The surface this nanobody covers on its target, a YokE-like PH domain-containing protein from Alkalicoccobacillus, combines a helical stretch with neighbouring strands and loops. All structures and binding outcomes here come from computation, and none has been measured.

Target sequence: MNTFKEQVAPLGKTYLLVYSKHLETLQSLLDSDENILTIGAQSIKRNRIFAITESRLIIVTFDGKGKEHQIFEQDKIQNIRVKPKMLYYDVSFNYNEEKYNYFPEEGIKLFSPITGSEVHN

Starting nanobody: QVQLVETGGGLVQAGGSLRLSCATSGFTFDDYYDGWYRQAPGKERELVASISNDGITNYADSVKGRFTISRDNAKNTISLEMNSLKPDDTAVYYCNIITFGGRPGDNWGQGTQVTVSS

In silico complex, binder last:
């Protein structure tokens, strides 16, 4: 059983500091027995932290444009596509008939719990 | 072409205060951060404070509540107000940008020495 600190450590020392307020919010959103499988960051357009657990995708946004979070049940995510770009990944999916789009710095490993490590164009 | 010049260090007694300043190019992408790092003898350089383009600040646990990072975009400077200084804060302090992937900019200034005596 890994602690929250151990589970978010893959972000690296710099991003643990830079996103510390995002991580406080993320920690408050987790259930007591919920474990983070992958974690990632977006610094382009919006400042976000992505966490994928055994059952959910949790996205925490905190920047000058606002403070919000979004929670998606993994089994309801449809048509996920993870497309590499020069400096980020373009990730899209449907959830409850709405389309969502995000731009994490790394998307393949981050979204592998949902995609099974496949790249979709 | 970008020059990073840190100033404001010195010798101070424990419990004292210092204000560091860093002249920057004024360069910011919307997605980049600025930070203050420090390096004590025999230790790795560590990030102790960051400030985003839109003013969101974050701090290492070791300095929370004692240090305040700020930016003055008109003067192209970032500052570090250091209060309640401890001997463990003794280090050379550097400013830099924080780029994609959490990496510092390629070039470091000479830094400014902060020495806190007991």
């Amino acid at each position: 059983m890994n602690t929250f600190k151990e589970q978010v450590a893959p972000l690296g020392k710099t991003y643990l500091l830079v996103y510390s307020k995002h991580l406080e919010t993320l920690q408050s959103l987790l259930d007591s027995d919920e474990n983070i499988l992958t974690i990632g960051a977006q610094s382009i357009k919006r400042n976000r932290i992505f966490a994928i657990t055994e059952s959910r995708l949790i996205i925490v946004t905190f920047d000058g444009k606002g403070k919000e979070h979004q929670i998606f049940e993994q089994d309801k995510i449809q048509n996920i596509r993870v497309k590499p770009k020069m400096l980020y990944y373009d990730v899209s999916f449907n959830y409850n008939e709405e389309k969502y789009n995000y731009f994490p710095e790394e998307g393949i490993k981050l979204f592998s719990p949902i995609t099974g490590s496949e790249v979709h164009n | 072409q970008v020059q990073l010049v840190e100033t404001g260090g010195g010798l101070v007694q424990a419990g004292g205060s210092l204000r560091l300043s860093c002249a920057t190019s004024g360069f910011t992408f919307d997605d980049y951060y600025d930070g203050w790092y420090r390096q004590a003898p025999g230790k790795e350089r560590e990030l102790v404070a960051s400030i985003s383009n839109d003013g969101i600040t974050n701090y290492a646990d070791s300095v929370k509540g004692r240090f305040t990072i700020s930016r003055d975009n008109a003067k192209n400077t970032i500052s570090l107000e250091m209060n309640s200084l401890k001997p463990d804060d003794t280090a050379v302090y550097y400013c830099n940008i924080i780029t994609f992937g959490g990496r510092p900019g390629d070039n470091w200034g000479q830094g400014t020495q902060v020495t806190v005596s007991s």

Numbering runs sequentially along each chain, not by an antibody scheme. At the outset, the nanobody's CDR3 meets target Thr14, Tyr15, Leu87 and Glu105. CDR2 reaches from the target's helical Leu17 to its Phe62, Asp63 and Gly64, while CDR1 touches target Val18 and Asn47. Each round changes the nanobody and is compared with the parent sequence, the best design so far.

What happens in round 1, with arginine in place of Ser50 and proline in place of Asp54, both in CDR2?

Result: The variant scores far below the parent sequence, and no reliable pose emerges. Ser50 only grazes target Leu17 and Val18, while Asp54 hydrogen-bonds to the backbone of target Gly64. Arginine may be too long, or proline may distort the loop.

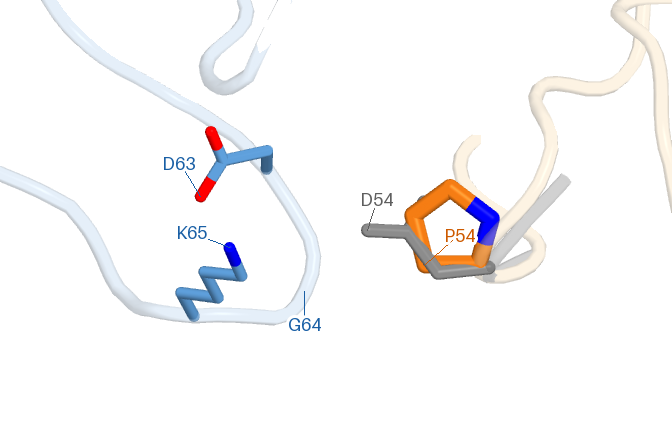
Proline in place of Asp54, overlaid on the earlier pose near target Asp63 and Gly64, with the old side chain gray, the new one orange and target residues blue. Throughout, dashed lines are the polar contacts of just the one model drawn; the description keeps to bonds found in a majority of the models.

How does round 2 fare, with glutamine in place of Tyr33 in CDR1 and leucine in place of Asn58 in CDR2?

Result: It scores far below the parent sequence, with no dependable placement. Tyr33 rests on target Val18 and hydrogen-bonds to Asn47; Asn58 bonds to target Ser20 and the Val18 backbone. Glutamine lacks the ring and leucine's side chain cannot hydrogen-bond, so either could be responsible.

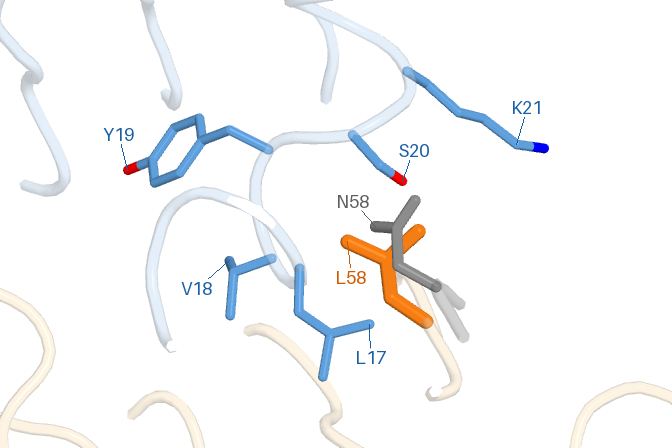
Leucine in place of Asn58, beside target Leu17, Val18 and Ser20.

Round 3 puts methionine in place of Tyr33, isoleucine in place of Tyr59, phenylalanine in place of Ile98 and tyrosine in place of Gly101. What follows?

Result: The design lands far below the parent sequence, its pose uncertain. Tyr59 in CDR2 hardly meets the target, but in CDR3, Ile98 leans on target Thr14 and the Gly101 backbone bonds to target Tyr15 and Glu105. With Tyr33 also replaced, no single cause stands out.

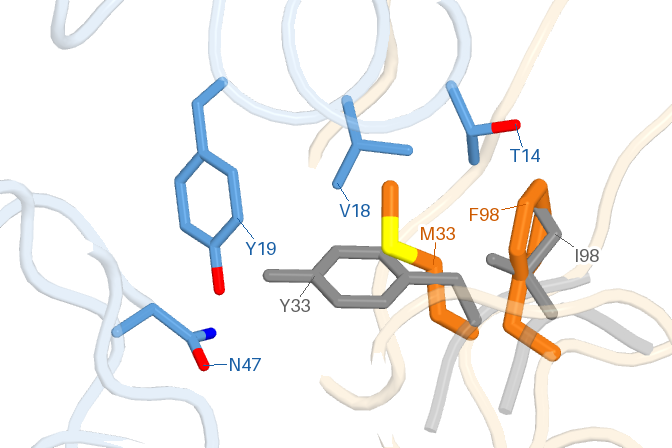
Methionine in place of Tyr33 and phenylalanine in place of Ile98, overlaid on the earlier pose near target Thr14, Val18 and Asn47.

What does asparagine in place of Ile56, in CDR2, do in round 4?

Result: This change alone scores far below the parent sequence. Isoleucine lies against target Phe62 and Asp63, whereas asparagine only brushes target Lys21 and Phe62. The lost packing is the likely cost.

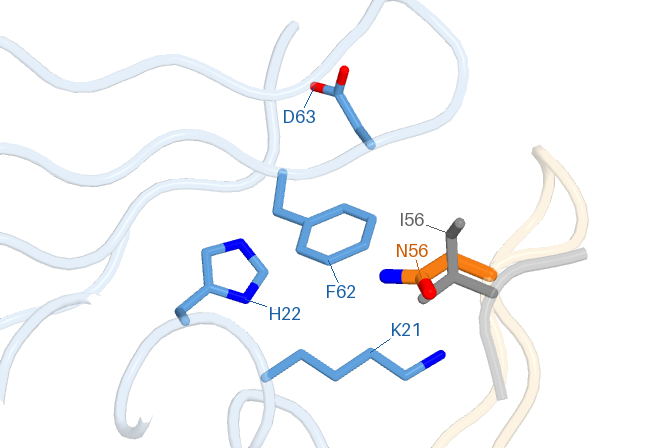
Asparagine in place of Ile56, near target Lys21, Phe62 and Asp63.

And round 5, with lysine in place of Asn58 and glycine in place of Ile98?

Result: The pair scores far below the parent sequence and finds no convincing pose. Lysine may be too long for asparagine's hydrogen bonds to the target helix, and glycine leaves no side chain to cover target Thr14.

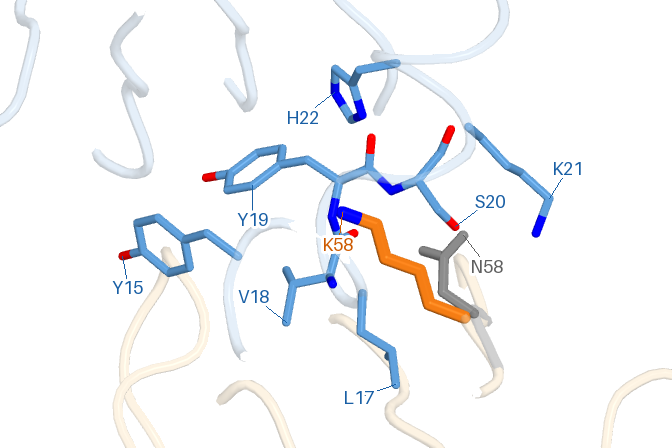
Lysine in place of Asn58, overlaid on the earlier pose near target Val18, Ser20 and Lys21.

Where does round 6 land, with threonine in place of Ser52 in CDR2 and methionine in place of Gly101 in CDR3?

Result: It scores above the parent sequence, and both changes are carried forward. Methionine keeps glycine's backbone bonds to target Tyr15 and Glu105 and adds packing against Glu105. Threonine lightly touches target Val18 and Asn47, where serine had no lasting contact. Elsewhere, the nanobody's Asp54 settles against target Asp63, and its Asn58 loses the bond to target Ser20. Added packing may explain the gain, though neither change is tested alone.

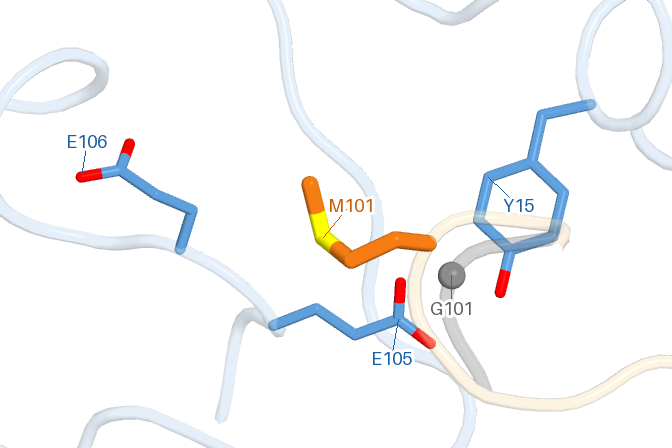
Methionine in place of Gly101, beside target Tyr15 and Glu105.

Round 7 brings arginine in place of Ser50, histidine in place of Thr52, asparagine in place of Thr99 and lysine in place of Gly102. How does it compare?

Result: The combination scores far below the parent sequence, without a trustworthy pose. Ser50 and Thr52 skim target Val18. In CDR3, the Thr99 backbone bonds to target Tyr15, and that of Gly102 to target Thr14 and Tyr15. Larger side chains may crowd the helix, but the culprit is unclear.

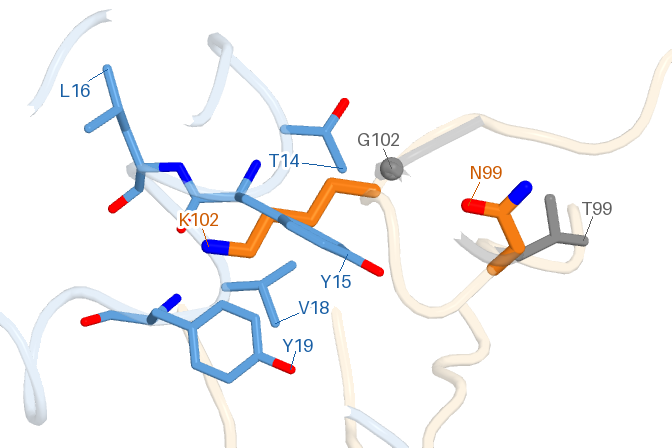
Lysine in place of Gly102 and asparagine in place of Thr99, overlaid on the earlier pose near target Thr14 and Tyr15.

What about aspartate in place of Gly102, by itself, in round 8?

Result: The variant falls far below the parent sequence and cannot be placed with confidence. Glycine brings its backbone close enough to bond with target Thr14 and Tyr15, an approach that a side chain may obstruct.

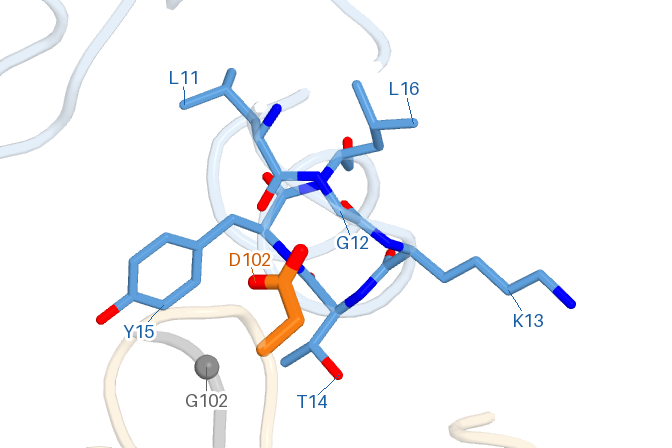
Aspartate in place of Gly102, overlaid on the earlier pose near target Lys13, Thr14 and Tyr15.

How does valine in place of Gly102 behave in round 9?

Result: It too scores far below the parent sequence, with no settled pose. Since charged and nonpolar replacements fare alike, the backbone bonds to the target helix probably depend on glycine's small size or flexibility.

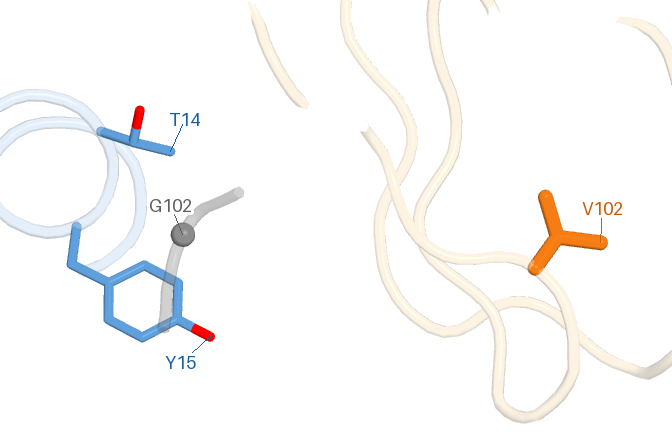
Valine in place of Gly102, overlaid on the earlier pose near target Thr14 and Tyr15.

What comes of histidine in place of Asp54 in round 10?

Result: Histidine scores above the parent sequence and is kept. Aspartate holds a negative charge close to target Asp63. Histidine still rests on Asp63, but also packs against target Asn47 and hydrogen-bonds to it and to the target's Lys45 backbone. The nanobody's Thr52 now bonds to and presses on Asn47 too, and its Asn58 meets target Lys21. Trading repulsion for hydrogen bonds plausibly explains the gain.

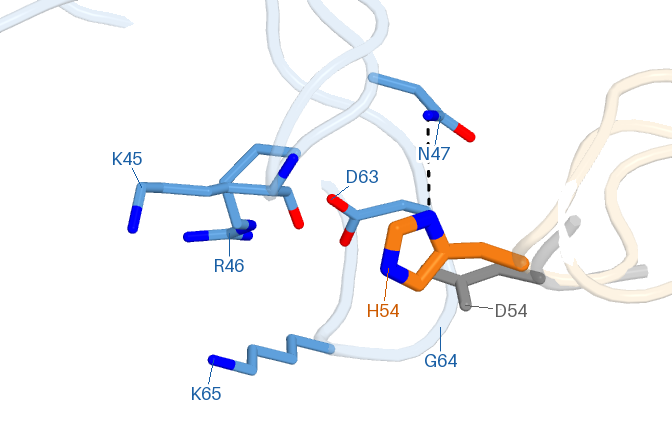
Histidine in place of Asp54, among target Lys45, Asn47 and Asp63.

Round 11 combines histidine in place of Tyr33, glutamate in place of Thr57, serine in place of Asn58 and phenylalanine in place of Thr99. What is the effect?

Result: The set scores above the parent sequence, and all four changes stay. His33 keeps tyrosine's packing on target Val18 and Ser43 and its bond to Tyr19, giving up Asn47 but gaining Tyr15. Ser58 bonds to the target's Leu17 and Val18 backbones and to Ser20, where asparagine bonded only to Val18. Glu57 retains the backbone bond to target Lys21, while Phe99 loses the one to target Tyr15. The nanobody's Asn53 gains a bond to the target's Ser43 backbone. Serine's closer fit is a possible cause, but the credit cannot be divided.

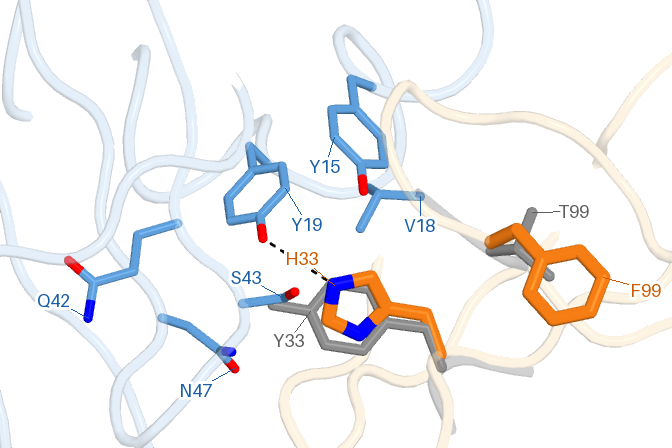
Histidine in place of Tyr33 and phenylalanine in place of Thr99, near target Tyr15, Val18, Tyr19 and Ser43.

What does round 12 show, with aspartate in place of Ser58?

Result: The design scores far below the parent sequence, and its pose is unreliable. Serine, like asparagine before it, can donate hydrogen bonds to the target backbone around Val18. Aspartate normally cannot, and its charge may repel the carbonyl oxygens there.

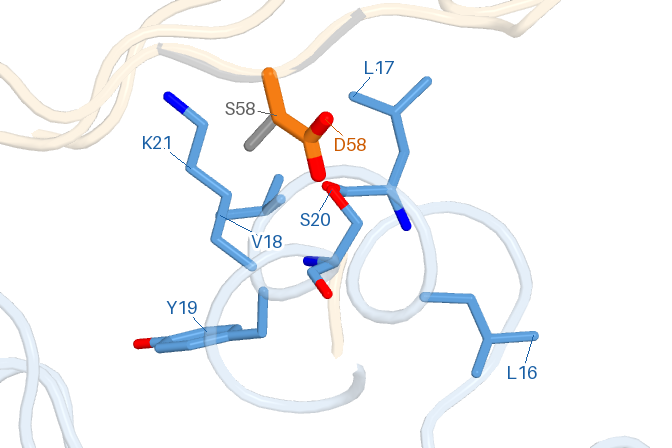
Aspartate in place of Ser58, overlaid on the earlier pose near target Leu17, Val18 and Ser20.

How does isoleucine in place of Ser50 do in round 13?

Result: It scores far below the parent sequence. Isoleucine adds target Leu17 to serine's contact with Val18, but nanobody residues His33, Thr52 and Ser58 lose their packing on target Tyr15, Asn47 and Leu17, respectively. The extra bulk seems to wedge the surfaces apart.

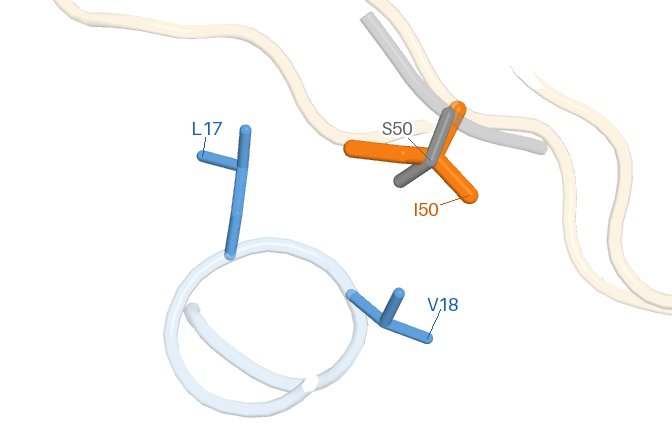
Isoleucine in place of Ser50, beside target Leu17 and Val18.

In round 14, what follows from serine in place of Thr52 and tryptophan in place of Gly102?

Result: Together they score far below the parent sequence, leaving the pose in doubt. Thr52 bonds to and rests on target Asn47, and the Gly102 backbone bonds to target Thr14. Given the earlier glycine replacements, tryptophan is the likelier cause.

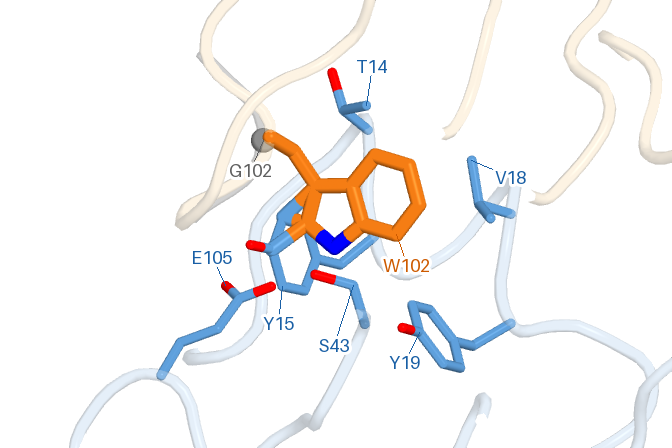
Tryptophan in place of Gly102, near target Thr14, Tyr15 and Val18.

What happens with tyrosine in place of Ile98 in round 15?

Result: This variant ends up far below the parent sequence, with no credible pose. Isoleucine sits against target Thr14. Phenylalanine and glycine also fared poorly here, though alongside other changes, which suggests a space suited to a medium-sized aliphatic group.

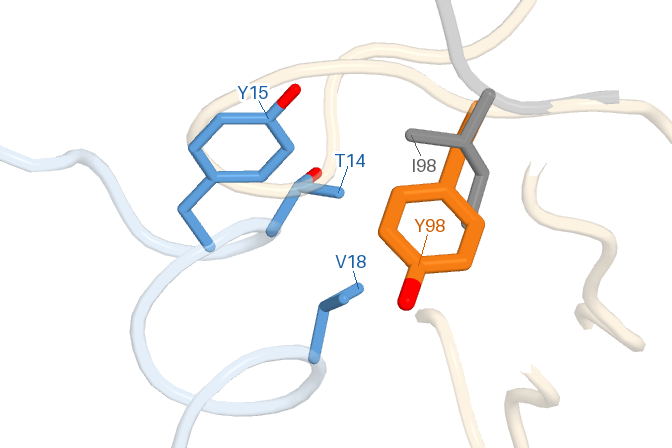
Tyrosine in place of Ile98, overlaid on the earlier pose near target Thr14, Tyr15 and Val18.

Round 16 places aspartate in place of Ile56 and arginine in place of Phe100. Where does that leave the design?

Result: It scores about level with the parent sequence, and neither change is kept. Aspartate preserves the packing on target Phe62 and Asp63 that asparagine lost. In CDR3, arginine keeps phenylalanine's contacts with target Leu87 and Glu105, but not Ile44. The nanobody's His33 loses packing on target Tyr15, as do its Thr52 and His54 on target Asn47. Arginine's charge near Glu105 might compensate, but the contacts do not explain the tie.

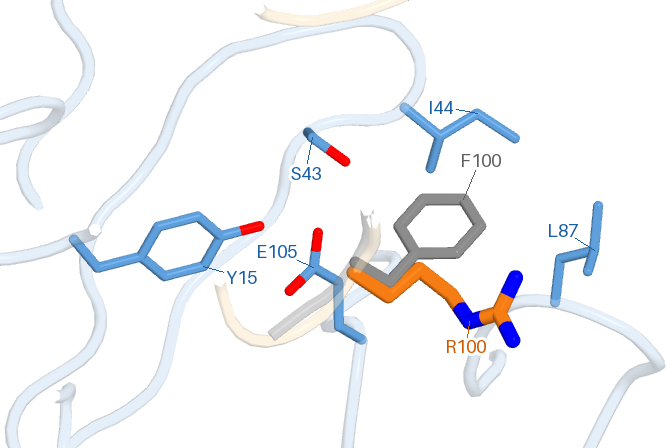
Arginine in place of Phe100, near target Ile44, Leu87 and Glu105.

What of round 17, with glutamine in place of Asn53 and tyrosine in place of Ile56, both in CDR2?

Result: The two changes score far below the parent sequence. Glutamine keeps asparagine's bond to the target's Ser43 backbone but loses the one to Asn47. Tyrosine still covers target Phe62 and Asp63, yet the nanobody's Glu57 loses its backbone bond to target Lys21. The larger side chains may shift the loop.

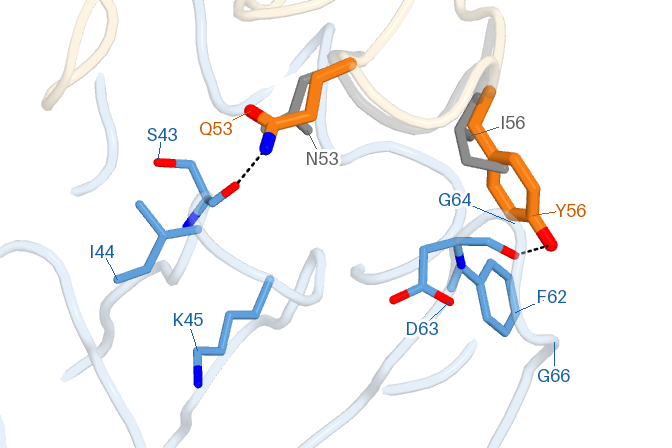
Tyrosine in place of Ile56 and glutamine in place of Asn53, near target Ser43, Phe62 and Asp63.

The best design is that of round 11, which also carries the changes from rounds 6 and 10. It scores far above the starting nanobody, and its interface is predicted with confidence.

Final nanobody: QVQLVETGGGLVQAGGSLRLSCATSGFTFDDYHDGWYRQAPGKERELVASITNHGIESYADSVKGRFTISRDNAKNTISLEMNSLKPDDTAVYYCNIIFFMGRPGDNWGQGTQVTVSS

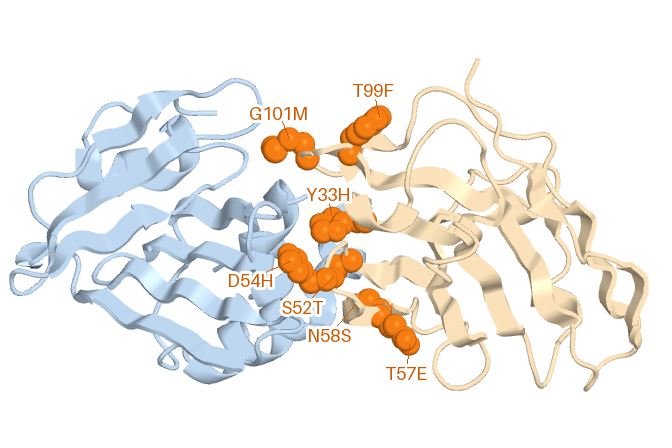
The whole final complex, with the target pale blue, the nanobody pale orange and side chains that differ from the start as orange spheres.

What, then, does this target want? Along its helix, the predictions favor a close fit from the nanobody: glycine at 102 and isoleucine at 98 against target Thr14, a small residue at 50 over target Val18, and a compact hydrogen-bond donor such as serine at 58. The best design also sets framework Leu47 and the ring of His33 against this helix.

Around target Asn47, the predictions favor polar partners, with the clearest evidence for histidine at nanobody position 54, accompanied by Thr52 and Asn53. Position 56 should stay packed against target Phe62 and Asp63, as isoleucine does. The nanobody's Phe100 and Met101 meet target Glu105, though arginine at 100 is tolerated in one combination. Changes that arrived together, including Glu57 and Phe99, remain individually unproven.

For the best predicted binding, avoid any side chain at nanobody position 102, bulk at 50, an aromatic ring at 98, aspartate at 54 or 58, and asparagine at 56.